Edits to a minibinder against an antibiotic biosynthesis monooxygenase

The target was an antibiotic biosynthesis monooxygenase from Rhodobacterales, possibly a single domain of it, and the binder was a 64-residue miniprotein. All structures here were computed, so every effect on binding is a prediction rather than a measurement.

Target sequence: MIELTGELICYGPEADTVRQYLPDHVALTRAESGCILFDVQPVGGGIWTVHEQFEDRATFEAHQARTQASPWGQATAGILRRYDVREVEPPPEEQPMPEHVHEPPPDPAM

Starting binder sequence: MSAMELGREEFYKLILEMFGLTDDDDYTYRIELFKEDDDYYYFIAYINMPGGRLLMLQYPVRRQ

The two are predicted to dock like this:
Amino acid sequence: MIELTGELICYGPEADTVRQYLPDHVALTRAESGCILFDVQPVGGGIWTVHEQFEDRATFEAHQARTQASPWGQATAGILRRYDVREVEPPPEEQPMPEHVHEPPPDPAM
Amino acid sequence: MSAMELGREEFYKLILEMFGLTDDDDYTYRIELFKEDDDYYYFIAYINMPGGRLLMLQYPVRRQ
Repeated sequence: MIELTGELICYGPEADTVRQYLPDHVALTRAESGCILFDVQPVGGGIWTVHEQFEDRATFEAHQARTQASPWGQATAGILRRYDVREVEPPPEEQPMPEHVHEPPPDPAM
Repeated sequence: MSAMELGREEFYKLILEMFGLTDDDDYTYRIELFKEDDDYYYFIAYINMPGGRLLMLQYPVRRQ
């Protein structure tokens, strides 16, 4: 599972652009194959928090490509985005607990 | 140095500032120019951190 957290940081009229284009962007994203979670919330001061979860890297990358080409992506291209993306374990269903974890020695090179 | 190269350097400084990166940090990075108009270069960065963590920054830089 791929998880993205971050912020859109708007200046001046950019917040109005987000308000105009965000509803359709949310609806289209939530309809995408592999979208588990897509939540974008205003927190005041022209800032929106972004929280995304996708099943795998391929579905995450497909979402990124569609977003860049979309009316949302074009209209909001100038808005500051700061994101943190990581691969995480899927939400728990019926996962067995590991009995033992082998920890390899640290790599001193590089 | 071209105006685009100056803009790319300015964007790299923003990456360091926004994520608090220094010479002591272990990372690799890539900067893409994905759009430009009369006033701005529009950059996106992908920063590979230890532990499979990916940081992203998107912001325009004014053309010189």

The site comprised a target strand, Arg81 to Val85, and the stretch leading into it, including Gln74 and the loop from Ala77 to Leu80. The binder's third strand ran alongside, with Leu54, Met56 and Gln58 forming backbone hydrogen bonds to target Val85, Tyr83 and Arg81, respectively. The binder's first helix lay against target Leu80 and Arg82, and its first two strands reached Gln74, Ala77 and Gly78. Each mutant carried one edit to the binder and was compared with the running best, initially the starting design.

1. Leu55→Tyr changed a third-strand residue that rested against target Asp84. Predicted engagement of the target persisted essentially unchanged. The tyrosine still lay against Asp84, although binder Arg53 stopped packing there. An aromatic ring apparently served about as well as leucine, and the starting design remained the running best.

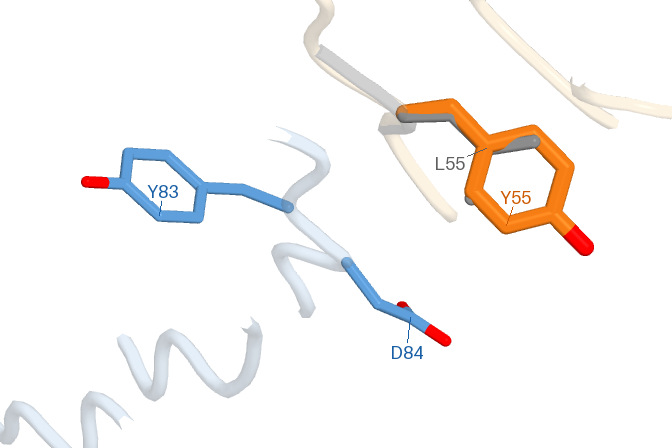
Leu55→Tyr beside target Tyr83 and Asp84, with the old side chain gray, the new one orange and target residues blue. Here and below, any dashes link polar atoms that lie close in one sampled model; the text counts only contacts that most of the models share.

2. Gln58→Leu replaced a third-strand residue that paired with and leaned on target Arg81 while hydrogen-bonding to the backbone of target Ala77. Introducing it lowered predicted binding sharply. The Arg81 contacts survived, but the Ala77 bond vanished, as did packing of binder Leu54 on target Val85 and binder Met56 on target Tyr83. Leucine has no side-chain hydrogen-bond donor, which probably cost the strand an anchor.

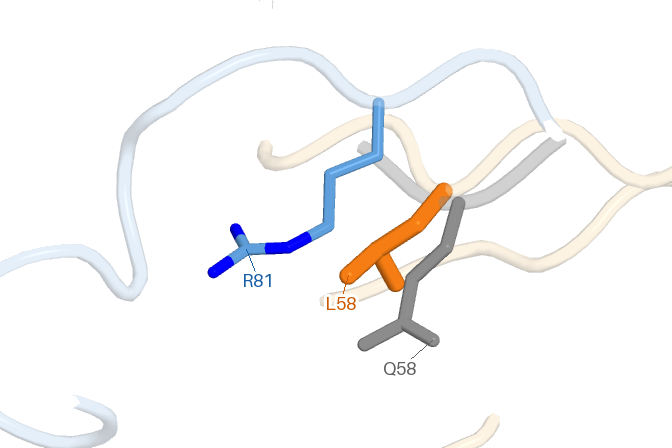
Gln58→Leu near target Arg81, with the old binder laid onto the new pose.

3. Phe19→Tyr added a hydroxyl to a ring in the binder's first helix that lay against target Arg82. From what the model said, this likely had little effect on binding. The tyrosine only grazed Arg82, suggesting that close contact here contributed little. The edit was not kept.

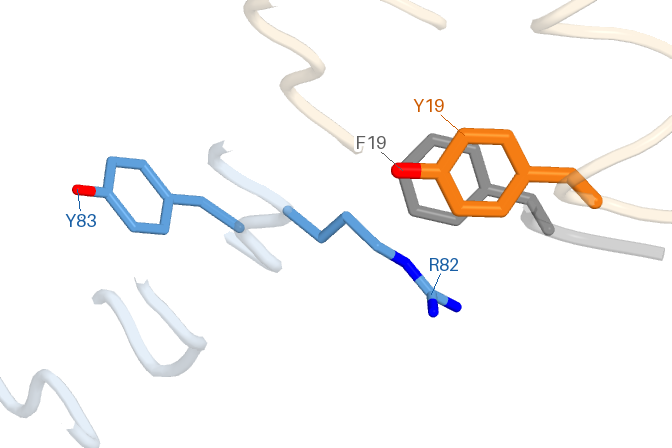
Phe19→Tyr with target Arg82 and Tyr83.

4. Leu55→Trp put the largest aromatic side chain where leucine met target Asp84. Modelled in complex with the target, the mutant seemed no different as a binder, and it was not adopted. The pose shifted, with tryptophan against Asp84 and binder Arg53 no longer packing there. As with tyrosine, the ring may have made up for the contact Arg53 lost.

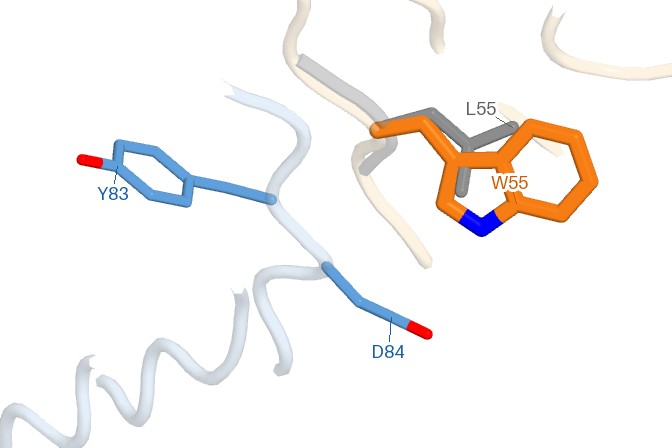
Leu55→Trp beside target Tyr83 and Asp84, with the old binder superimposed on the new pose.

5. Leu54→Ile moved the side-chain branch closer to the backbone in a residue that both paired with and rested on target Val85. The edit was expected to leave the complex about as stable, and was set aside. Isoleucine kept the backbone bond but gave up the side-chain contact. Its natural preference for strands may have offset that loss.

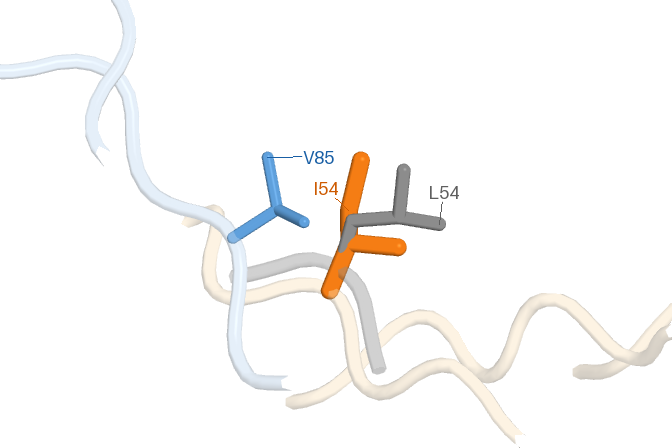
Isoleucine and leucine at binder position 54 (Leu54→Ile), next to target Val85.

6. Leu55→Met placed an unbranched chain at the contact with target Asp84. Predicted engagement waned. Methionine still touched Asp84, and binder Ile44 gained a contact with target Gln68, so the contacts did not explain the decline. Perhaps a flexible chain supported this spot less well than leucine or a ring.

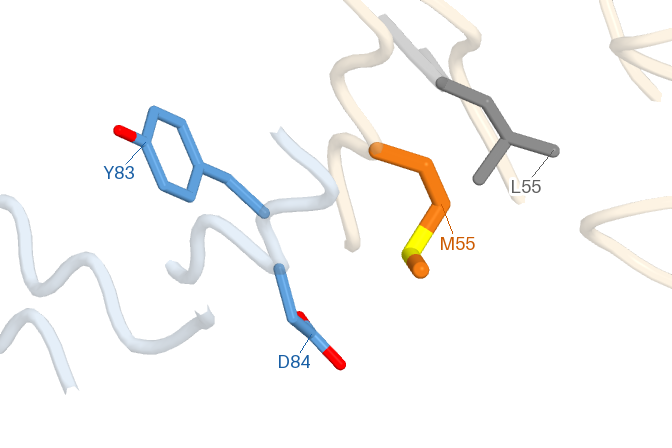
Leu55→Met alongside target Tyr83 and Asp84.

7. Tyr59→Ile exchanged a third-strand ring lying on target Leu80 for a smaller aliphatic group. The exchange greatly lowered predicted binding. Isoleucine still reached Leu80 and binder Arg53 picked up target Arg86, but binder Met18 and Met56 lost their packing on target Arg82 and Tyr83, respectively. The tyrosine may have helped seat the surrounding interface.

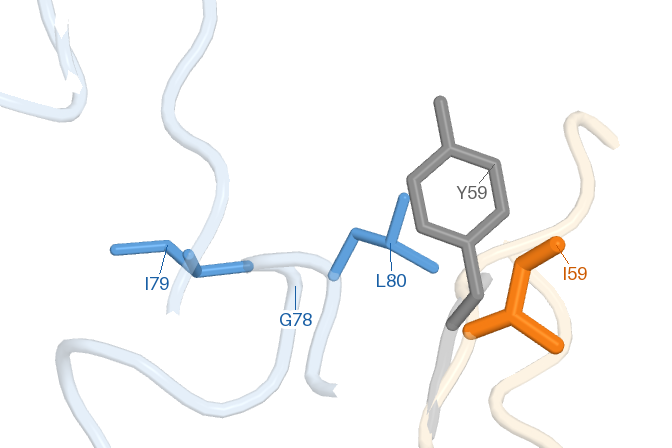
Tyr59→Ile at the target loop of Gly78, Ile79 and Leu80.

8. Met56→Glu introduced a negative charge where methionine paired with target Tyr83 and nestled against Tyr83 and Val85. According to the model, this likely diminished binding severely. The mutant could not be placed reliably on the target, so its contacts were uncertain. Burying a carboxylate among largely nonpolar side chains is costly, a plausible cause.

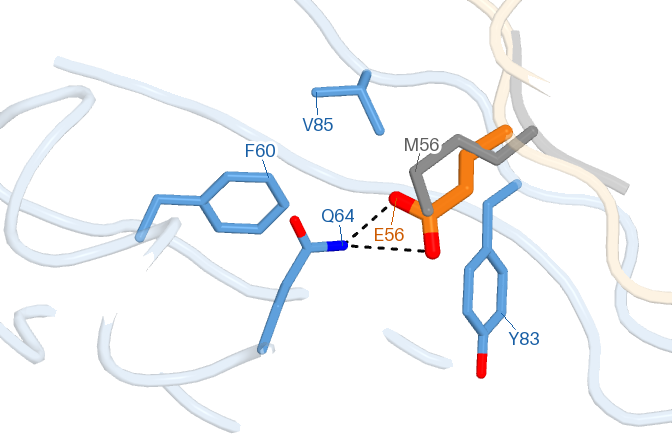
Met56→Glu with target Phe60, Gln64, Tyr83 and Val85.

9. Gln58→Asp put a shorter, acidic side chain in place of the glutamine that contacted target Arg81 and the Ala77 backbone. The modelled mutant appeared to be a far weaker binder. Aspartate held the Arg81 contacts without forming a salt bridge, while the Ala77 bond and binder Met56's packing on target Tyr83 disappeared. Like leucine, it lacked a side-chain donor, pointing again to the glutamine amide as the important feature.

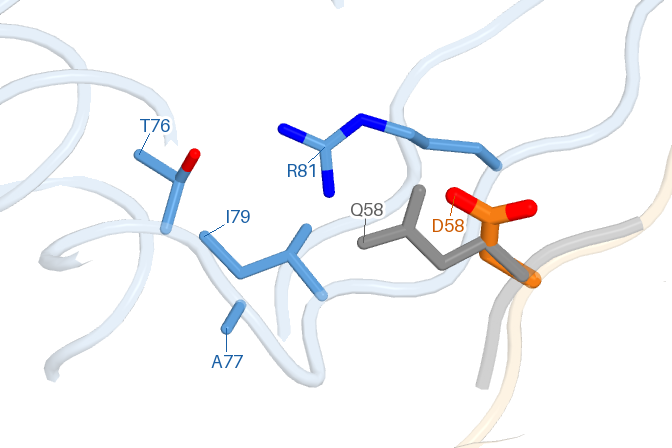
Gln58→Asp among target Thr76, Ala77, Ile79 and Arg81.

10. Leu55→Ala trimmed the side chain resting on target Asp84 to a methyl group. This was expected to weaken the complex greatly. Alanine scarcely reached target Tyr83 and Asp84. Since large rings had been tolerated, the position seemed to need bulk, and alanine's poor strand propensity may have added to the cost.

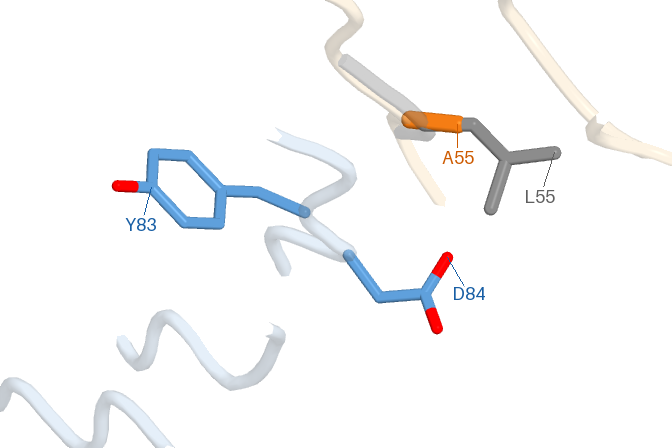
Leu55→Ala near target Tyr83 and Asp84, with the old binder overlaid on the new pose.

11. Leu54→Phe brought an aromatic ring to the residue that hydrogen-bonded to and touched target Val85. Predicted engagement fell steeply. The Val85 contacts remained, and binder Arg53 gained one with target Arg86, so no missing contact accounted for the result. The rigid ring may have fitted poorly in a space that accepted leucine and isoleucine.

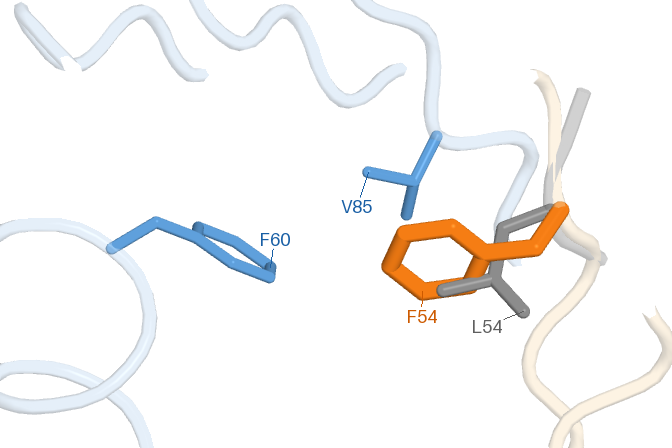
Leu54→Phe with target Phe60 and Val85.

12. Leu54→Met offered a slender, flexible chain in place of the same leucine against target Val85. Introducing it raised predicted binding, and this mutant became the running best. Methionine made the same backbone bond and side-chain contact, leaving the gain unexplained by contacts alone. It may have conformed to the surface better than either a branched chain or a ring.

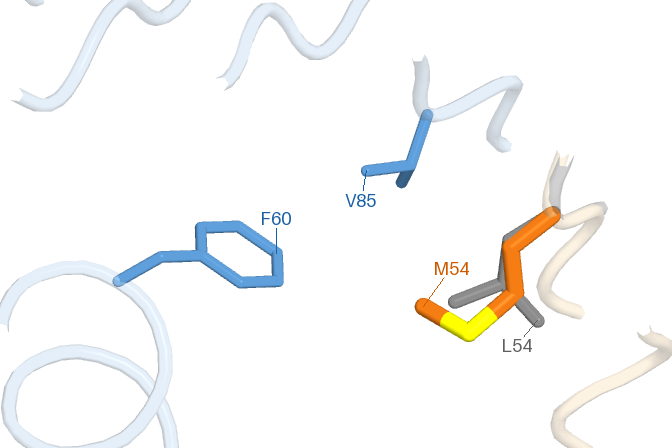
Leu54→Met beside target Phe60 and Val85.

13. Met18→Leu, made on the Met54 design, altered a first-helix residue that in this complex rested on target Leu80. The model indicated that it likely diminished binding. Leucine lost Leu80 and merely brushed target Arg82, so the shorter chain apparently fell short of the surface in this setting.

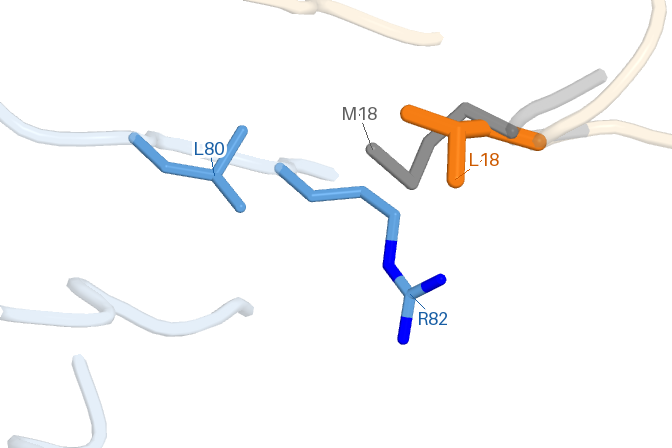
Met18→Leu near target Leu80 and Arg82.

14. Tyr59→Leu substituted a branched aliphatic chain for the ring on target Leu80. In the modelled complex, the mutant looked like a much weaker binder. Leucine hardly met Leu80. Together with the isoleucine result, this suggested that hydrophobicity alone could not replace tyrosine's size, flat ring or hydroxyl.

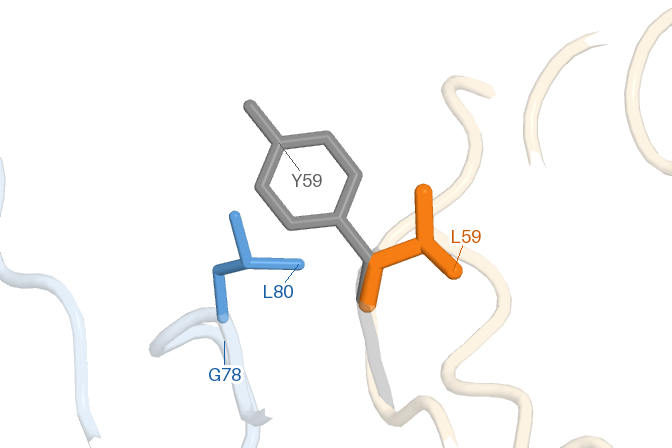
Tyr59→Leu with target Gly78 and Leu80.

15. Leu55→Gln set a polar amide where leucine lay against target Asp84. The edit was expected to weaken the complex. Glutamine did hydrogen-bond to Asp84, but binder Arg53 stopped packing on that residue and binder Met18 left target Leu80. The new bond, competing with water, probably did not repay the lost packing, and like methionine, glutamine may have been too flexible here.

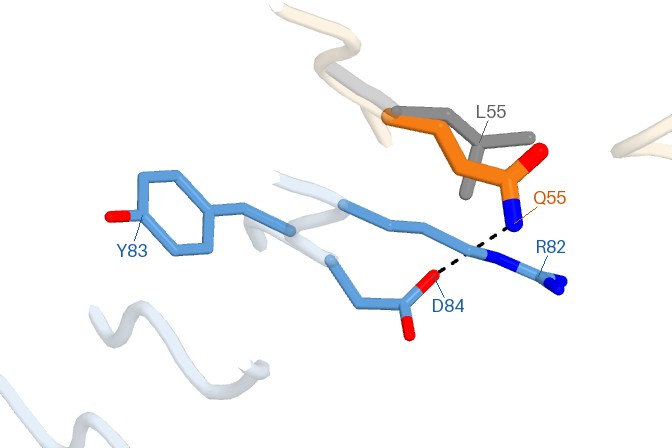
Leu55→Gln next to target Arg82, Tyr83 and Asp84.

16. Pro60→Arg replaced a third-strand proline touching target Gly78 with a long, positively charged side chain. Predicted engagement intensified, and the mutant, carrying Met54 and Arg60, became the running best. Arginine kept the Gly78 contact and formed a salt bridge with Glu14 in a target helix. Binder Leu14, Met18 and Leu57 gained contacts with target Leu80, Ile9 and Arg82, respectively, while binder Tyr59 left Leu80. The charge pair was a likely contributor, though removing proline's backbone constraint may also have helped.

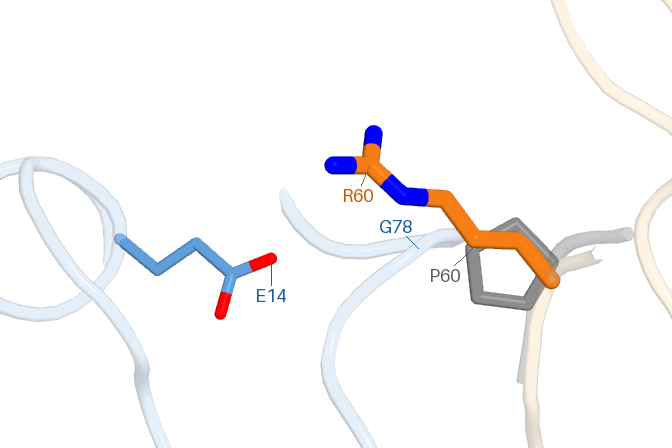
Pro60→Arg with target Glu14 and Gly78.

17. Met18→Leu was made on the design carrying Met54 and Arg60, where the methionine touched target Ile9, Leu80 and Arg82 and hydrogen-bonded to Arg82 through a backbone group. It left predicted binding essentially intact, and was not kept. Leucine lost Ile9 but retained the other interactions. The helix may now have sat where a shorter chain could reach, which would explain why the same edit had been costly before.

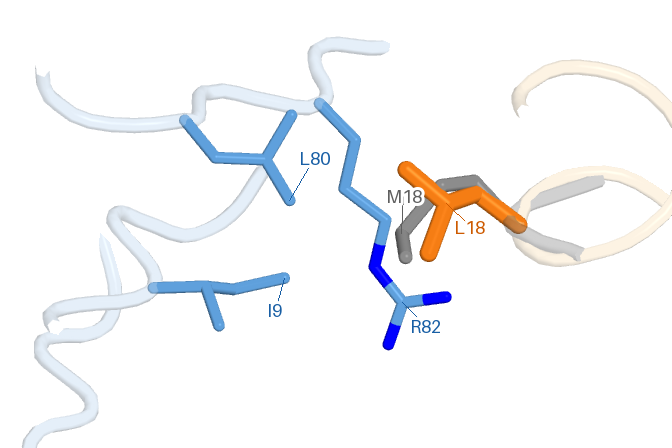
Met18→Leu among target Ile9, Leu80 and Arg82.

The best design overall carried Leu54→Met + Pro60→Arg. It was predicted to bind far better than the starting design, with a confidently modelled interface.

Final binder sequence: MSAMELGREEFYKLILEMFGLTDDDDYTYRIELFKEDDDYYYFIAYINMPGGRMLMLQYRVRRQ

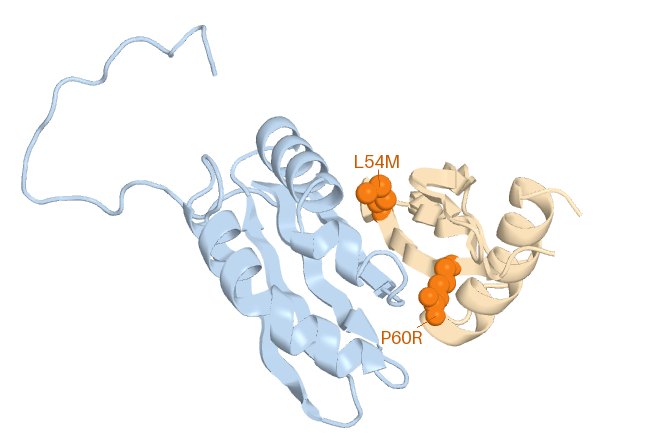
The whole final complex, with the target pale blue, the binder pale orange and the side chains changed by Leu54→Met + Pro60→Arg as orange spheres.

For this target, the predictions favored a binder strand paired through positions 54, 56 and 58 with target Val85, Tyr83 and Arg81. Along that strand, they favored flexible, nonpolar methionine at 54, methionine over glutamate at 56, and glutamine at 58 to hydrogen-bond to the target's Ala77 backbone. Position 55, against target Asp84, did best with leucine or a large ring. Tyrosine was preferred at 59, although it no longer rested on target Leu80 in the final model, and arginine at 60 reached target Glu14. In the binder's helix, position 19 accepted phenylalanine or tyrosine, while methionine at 18 was the safer choice because leucine matched it only once Arg60 was present.

The predictions argued against phenylalanine at 54, alanine or a flexible chain at 55, a negative charge at 56, side chains lacking a hydrogen-bond donor at 58, and smaller aliphatic replacements at 59. They also suggested that a new contact or hydrogen bond is not enough by itself, and has to be weighed against what shifts elsewhere in the interface.